# Fitting a Helical Minibinder to Campylobacter CmoA

A phenylalanine, set among valines and a methionine on one helix, marked the binding site on CmoA, the carboxy-S-adenosyl-L-methionine synthase of Campylobacter. A 78-residue minibinder was modelled against it. All structures and binding outcomes here were in silico predictions, not measurements.

Target sequence: MKDEVFNEELIKQFEFDEKVVRVFDDMVTRSVPYYLQNQELIFKILSQILPKNAKVLDLGCSTANTLLALSKRDDLELFGLDNSEQMLNRARIKASDLGVKINLINKNIEDILSLNDSFDAIICSYTLHFIRPLLREDLLQKIYKLLNKNGIFILCEKVLYENKILQKNMIDIDEKYKEVQGYSIYEIAKKGAALKNVLIPFTYDENIKILSNANFKQIDCFFRWANFCSFIAFKL

Starting binder: MSQAERVAARFRELARQADEALERGDNVRFRRVLREGLQILVDAFEENEEIYPQLRALRDPEVNEMLDRIFLFIPENR

That phenylalanine, target Phe24, met Phe71, Ile74 and Pro75 of the binder's fourth helix, while the second helix lay along target Phe16, Val20 and Val23. Each trial was made from, and compared with, the parent sequence, meaning the best design up to that point.

## 1. D68L and F71L

With D68L and F71L, the binder was predicted to rank far below the parent sequence, which was kept. In the fourth helix, binder Asp68 had hydrogen-bonded to target Ser184, and binder Phe71 had covered target Phe24, Met27 and Val28. The variant could not be placed reliably. A lost polar bond or a smaller hydrophobic side chain could each have been responsible.

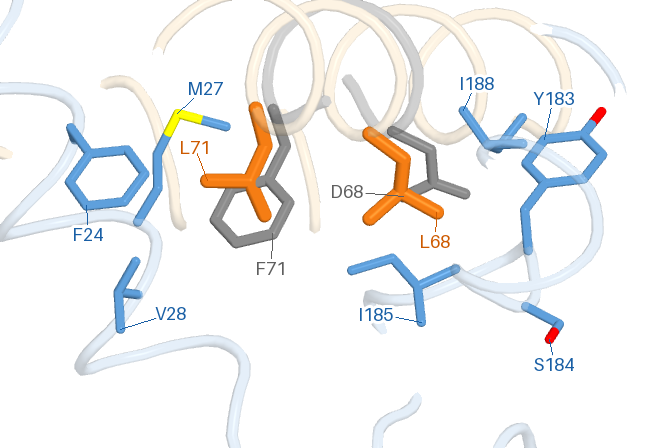
D68L and F71L near target Phe24, Met27 and Ser184, with old side chains gray, new ones orange and target residues blue. Dashes in these pictures mark polar contacts in a single prediction; the description keeps to bonds found in a majority of the models.

## 2. L41A and E50K

The prediction for L41A and E50K was a large setback, and both were discarded. Binder Leu41, in the second helix, had touched target Val23, and the binder's loop residue Glu50 had paired with target Arg30. No dependable binding geometry emerged. Alanine probably left a gap, and lysine may have turned attraction into repulsion.

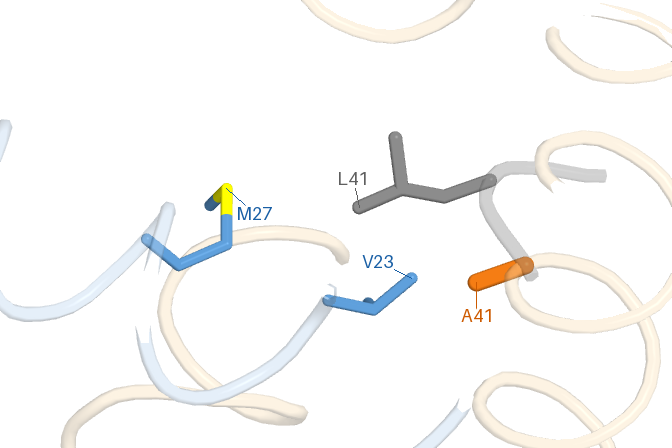
L41A beside target Val23 and Met27.

## 3. R69Y and P75V

Once the binder carried R69Y and P75V, its predicted affinity rose, and both fourth-helix replacements entered the parent sequence. Binder Tyr69 rested on target Ile188, as arginine had. Binder Val75 retained target Phe24 and also reached target Phe130. An aromatic ring suits a nonpolar neighbor, and removing proline can relieve strain in a helix, but neither replacement was tested alone.

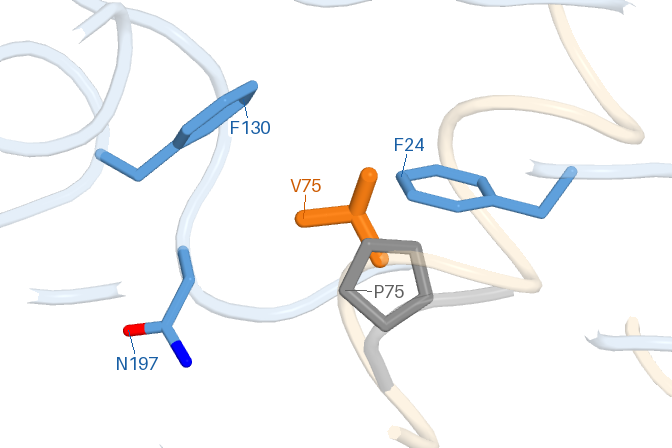
P75V with target Phe24, Phe130 and Asn197.

## 4. L72F and F73V

The computed effect of L72F and F73V on binding was detrimental, so neither was retained. Binder Leu72 had lain against target Ile185 and Leu195, whereas phenylalanine met target Phe6, Ile188 and Val198. Binder Val73 found target Phe14, and binder Glu76 lost its contact with target Leu195. The new contacts apparently did not repay this rearrangement of the fourth helix's packing.

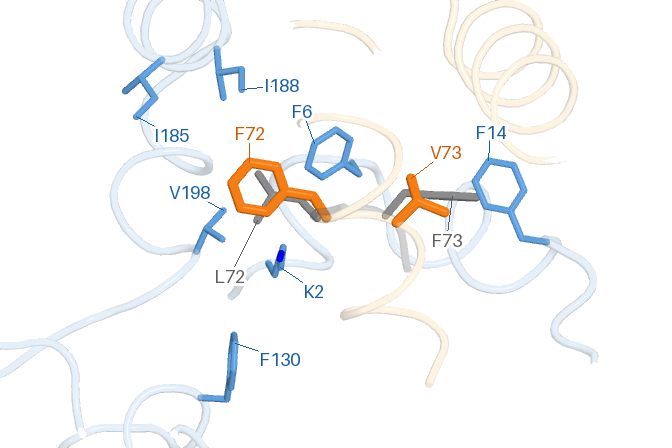
L72F and F73V among target Phe6, Phe14, Ile185 and Ile188.

## 5. F71S and N77F

With F71S and N77F, the modelled binder ranked far below the parent sequence and was set aside. Binder Phe71 had engaged target Phe24, Met27, Val28 and Gln181, while binder Asn77 had only grazed target Phe16. As in the first trial, a variant lacking Phe71 found no convincing placement. This suggested a need for the ring, although a second replacement accompanied its loss each time.

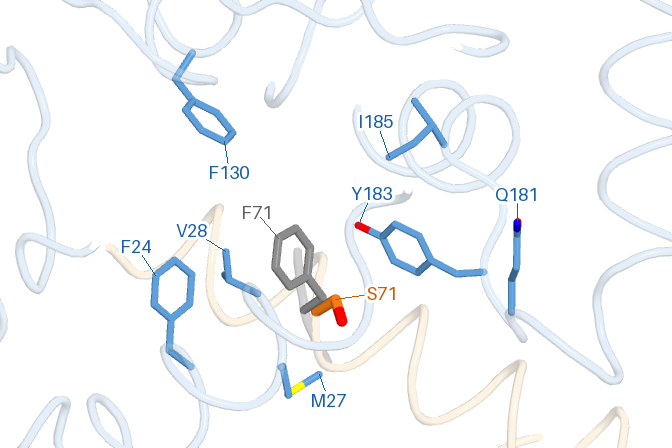
F71S facing target Phe24, Met27, Val28 and Gln181.

## 6. Y52A and R56D

Y52A and R56D amounted to a predicted setback and were dropped. In the third helix, binder Tyr52 had leaned on target Met27 and Arg30 and hydrogen-bonded to target Ser31. Alanine preserved only the Arg30 contact. Binder position 56 stayed marginal with either charge, so the missing ring and hydroxyl offered the likelier explanation.

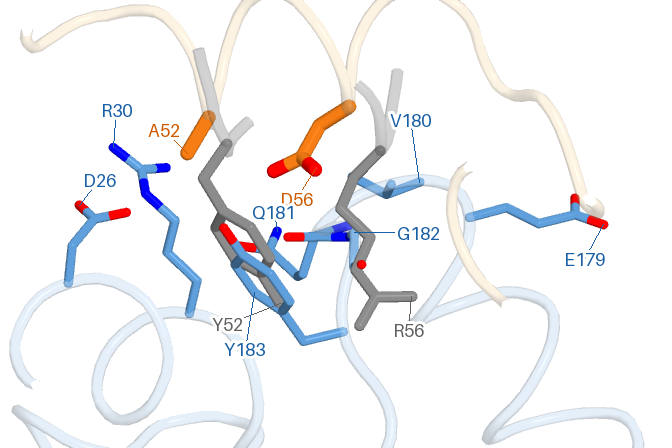
Y52A and R56D near target Arg30, Glu179 and Gln181.

## 7. F73M and R78H

When the binder carried F73M and R78H, its expected affinity fell sharply, and the parent sequence stood. The binder's terminal Arg78 had formed a salt bridge with target Asp82. Histidine, shorter and mostly uncharged, made a hydrogen bond instead, plausibly a weaker anchor. Binder Met73 had no lasting partner, though phenylalanine there had only brushed target Leu195.

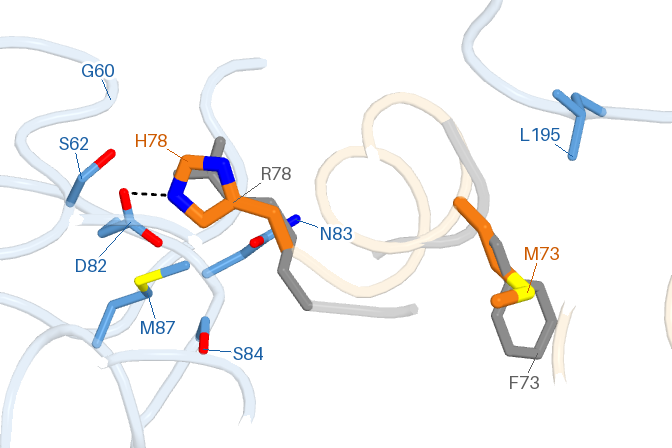
R78H and F73M with target Asp82, Met87 and Leu195.

## 8. D19L and N77L

The predicted effect of D19L and N77L was neutral, and the parent sequence remained unchanged. Binder position 19, in the first helix, made no persistent contact before or after. Binder position 77 gave up only a faint touch on target Phe16. Added hydrophobicity seemingly achieved little without a surface to cover.

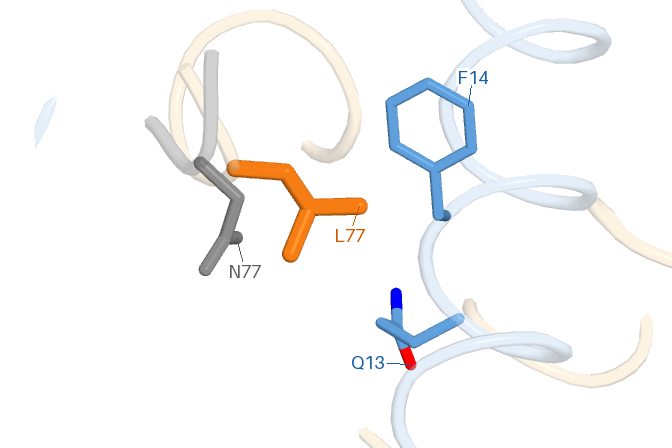
N77L near target Gln13 and Phe14.

## 9. E50D and N77Y

With E50D and N77Y, the binder likely ranked below the parent sequence, and neither was adopted. Binder Asp50 maintained the salt bridge to target Arg30, and binder Tyr77 gained hydrogen bonds to target Gln13 and Asp17. Elsewhere, binder Asp68 lost its bond to target Ser184, and binder Val75 left target Phe24. These mixed changes did not clearly explain the decline.

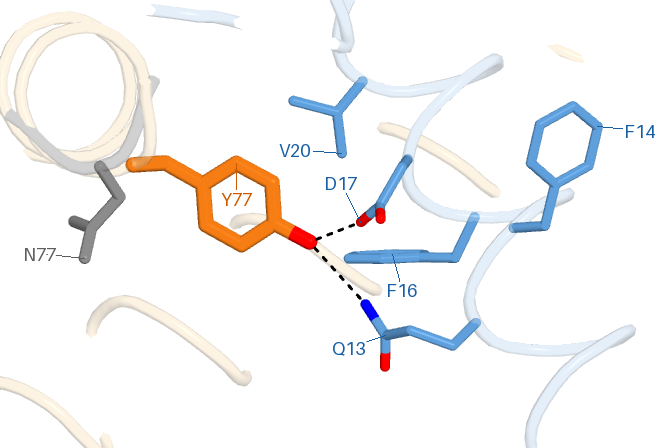
N77Y with target Gln13, Asp17 and Val20.

## 10. R31W and I74M

The computed verdict on R31W and I74M was an improvement, and both were carried forward. At binder position 31, in the second helix, a hydrogen bond to the backbone of target Ala194 gave way to packing against target Leu10 and Leu195. Binder Met74 kept isoleucine's partners, target Phe16, Val20 and Phe24, and extended to target Val23 and Met27. The broad indole and the longer, flexible methionine may both have buried more nonpolar surface.

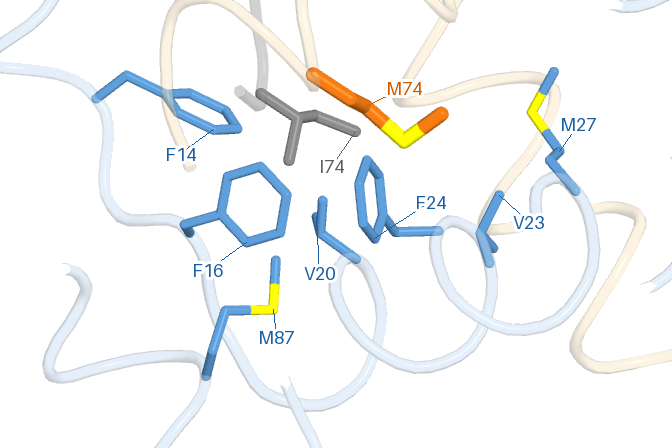
I74M among target Phe16, Val20, Val23, Phe24 and Met27.

## 11. R35D and D68S

Given R35D and D68S, the binder's predicted affinity dropped steeply, and the pair was rejected. Binder Arg35, in the second helix, had lain on target Phe14, while binder Asp68 by now only skimmed target Glu179, Gln181 and Ser184. The model yielded no trustworthy complex. Aspartate is a poor substitute for arginine against an aromatic ring, but these modest contacts hardly accounted for so large a loss.

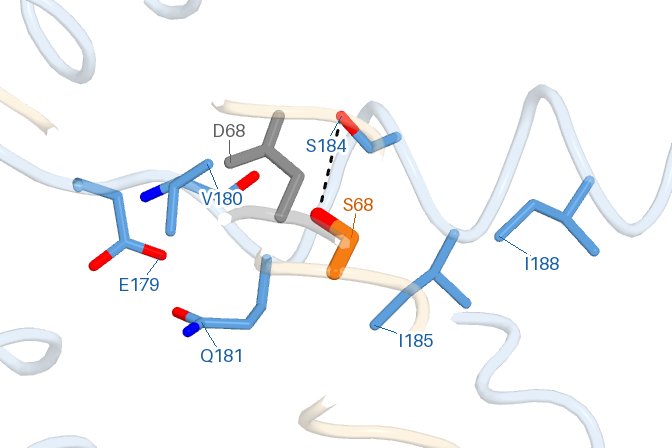
D68S near target Glu179, Gln181 and Ser184.

## 12. F30L and E49D

The modelled effect of F30L and E49D was unfavorable, leaving the parent sequence in place. The binder's loop residue Glu49 had formed a salt bridge with target Arg22, which aspartate, one methylene shorter, apparently could not reach. Binder position 30 stayed peripheral, but binder Trp31 lost target Leu195 and binder Leu72 lost target Ile185, so the cost may have been distributed.

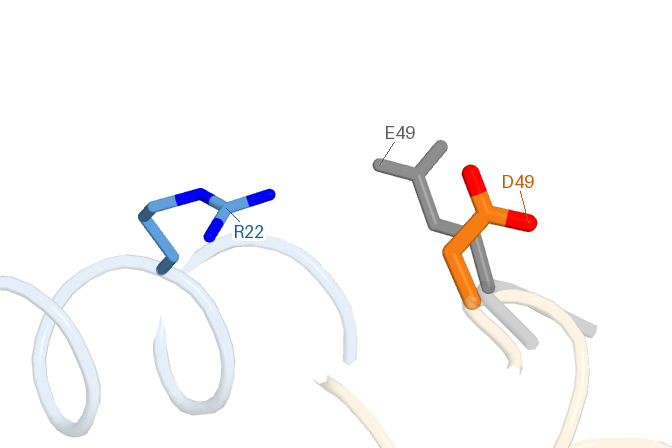
E49D with target Arg22.

## 13. R35W and Y52M

With R35W and Y52M, the binder was expected to rank below the parent sequence, which was retained. Binder Trp35 kept target Phe14 and added target Leu10. Binder Met52 held target Met27 but gave up the contact with target Arg30 and the hydrogen bond to target Ser31. Together with trial 6, this pointed to a preference for tyrosine without isolating it.

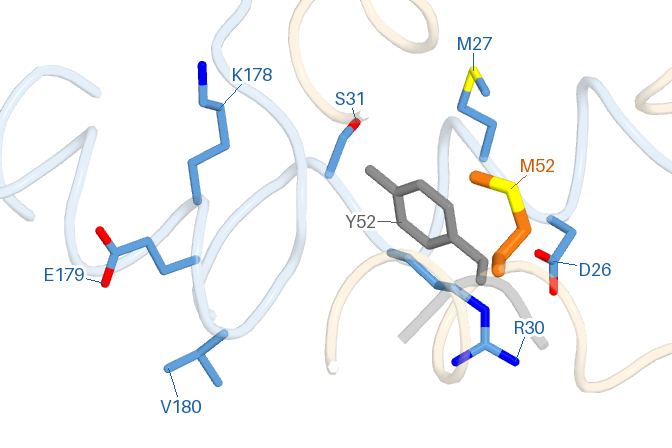
Y52M beside target Met27, Arg30 and Ser31.

## 14. F45H and V75A

In the model, F45H and V75A were a setback, and they went no further. Binder Phe45, in the second helix, had spanned target Arg22, Val23 and Asp26, of which the more polar histidine retained only Val23. Binder Ala75 touched target Phe130 but lacked valine's packing and backbone hydrogen bond with target Asn197. Reduced coverage at either position was a plausible cause.

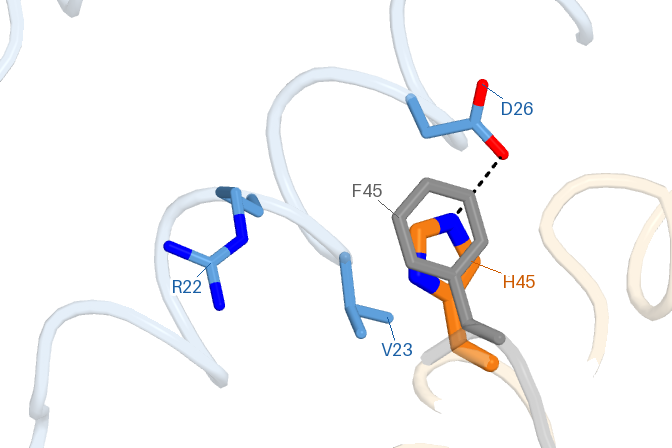
F45H with target Arg22, Val23 and Asp26.

## 15. M74F and E76S

When the binder bore M74F and E76S, its computed affinity fell greatly, and both were discarded. Binder Phe74 met the same target residues as methionine, yet the binder shifted on the target. Binder Ser76 lost glutamate's packing and its hydrogen bonds to the backbone of target Lys196 and Asn197. The rigid ring may have displaced the helix, or serine may have been too small to support it.

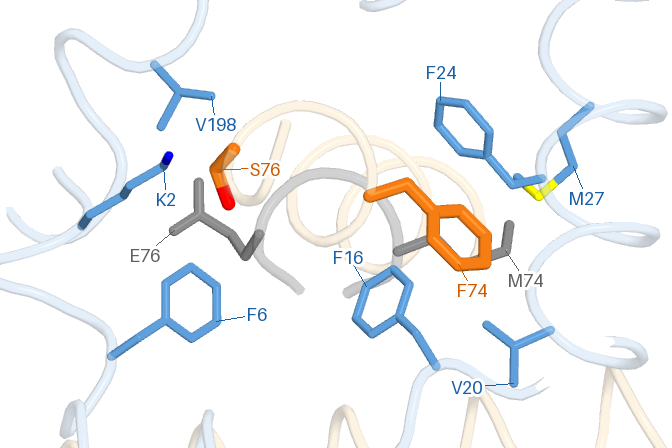
M74F and E76S with target Phe6, Phe16, Phe24 and Val198.

## 16. V33T and E76R

The predicted effect of V33T and E76R was favorable, and both joined the parent sequence. Binder position 33, in the second helix, had no stable target contact in either form. Binder Arg76 lay against target Val198 and, like serine, lacked glutamate's hydrogen bonds, which therefore seemed dispensable. Farther away, binder Asp19 gained a salt bridge to target Lys191, and binder Phe30 settled on target Ala194 and Leu195. The benefit may have been indirect and could not be assigned to one replacement.

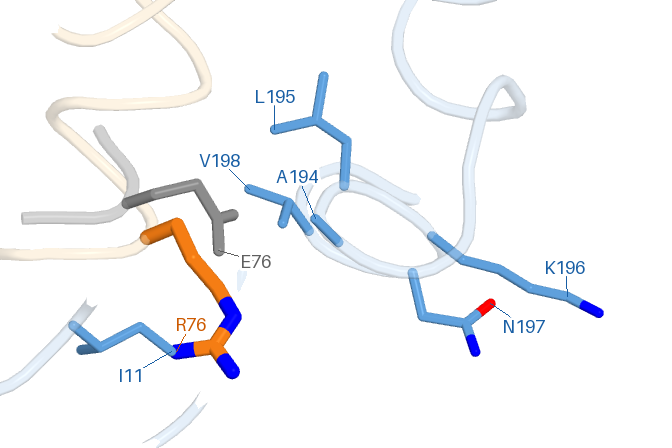
E76R near target Lys196, Asn197 and Val198.

## 17. T33V and R59G

With T33V and R59G, the binder's predicted rank was below that of the parent sequence, and neither was kept. The binder's loop residue Arg59 had bonded to the backbone of target Tyr177 and paired with target Glu179. Glycine surrendered both interactions, the most visible explanation. Binder Val33 remained out of contact, although this reversal of an earlier replacement may also have contributed.

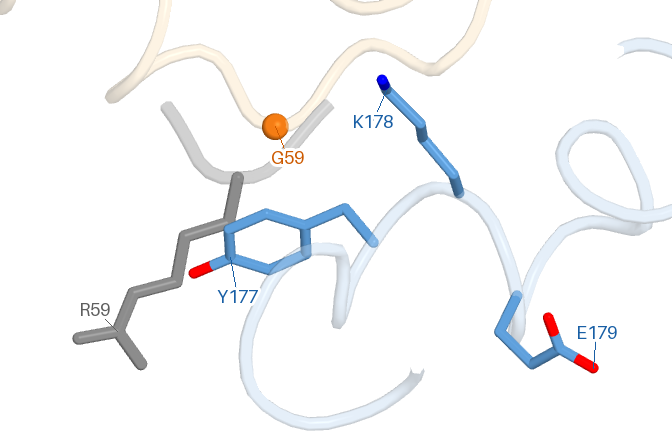
R59G beside target Tyr177, Lys178 and Glu179.

## What the target wanted from a binder

The best design came from trial 16. It carried R31W, V33T, R69Y, I74M, P75V and E76R, had a confidently modelled interface, and was predicted to rank far above the starting binder.

Final binder: MSQAERVAARFRELARQADEALERGDNVRFWRTLREGLQILVDAFEENEEIYPQLRALRDPEVNEMLDYIFLFMVRNR

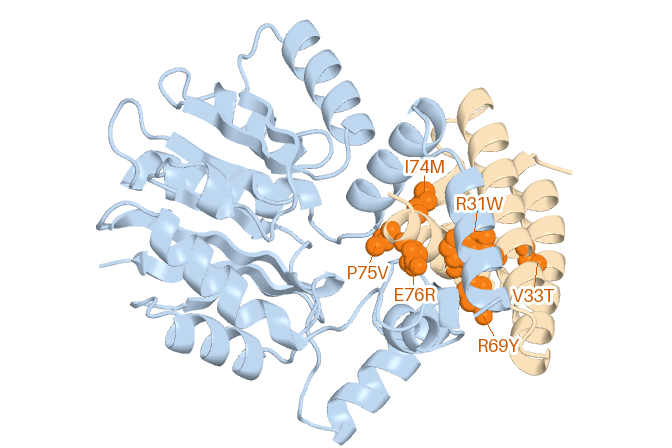
The final complex, with the target pale blue, the binder pale orange and side chains that differ from the start as orange spheres.

Because the replacements came in pairs, preferences at single positions remained inferences. The predictions favored a hydrophobic fourth helix on the binder, with aromatic Phe71 and flexible Met74 over target Phe24 and Met27, Val75 toward target Phe130, and Tyr69 and Leu72 against target Ile188 and Leu195. They also favored large rings elsewhere on the binder: Trp31 by target Leu10, Phe45 over target Val23, and Tyr52 bonding to target Ser31.

Around this core, the predictions favored long, complementary charges. Binder Glu49 and Glu50 faced target Arg22 and Arg30, while binder Arg59 and Arg78 faced target Glu179 and Asp82. The changes to avoid, on this computed evidence, were shrinking the hydrophobic side chains, shortening or reversing these charges, and introducing phenylalanine at binder position 72 or 74.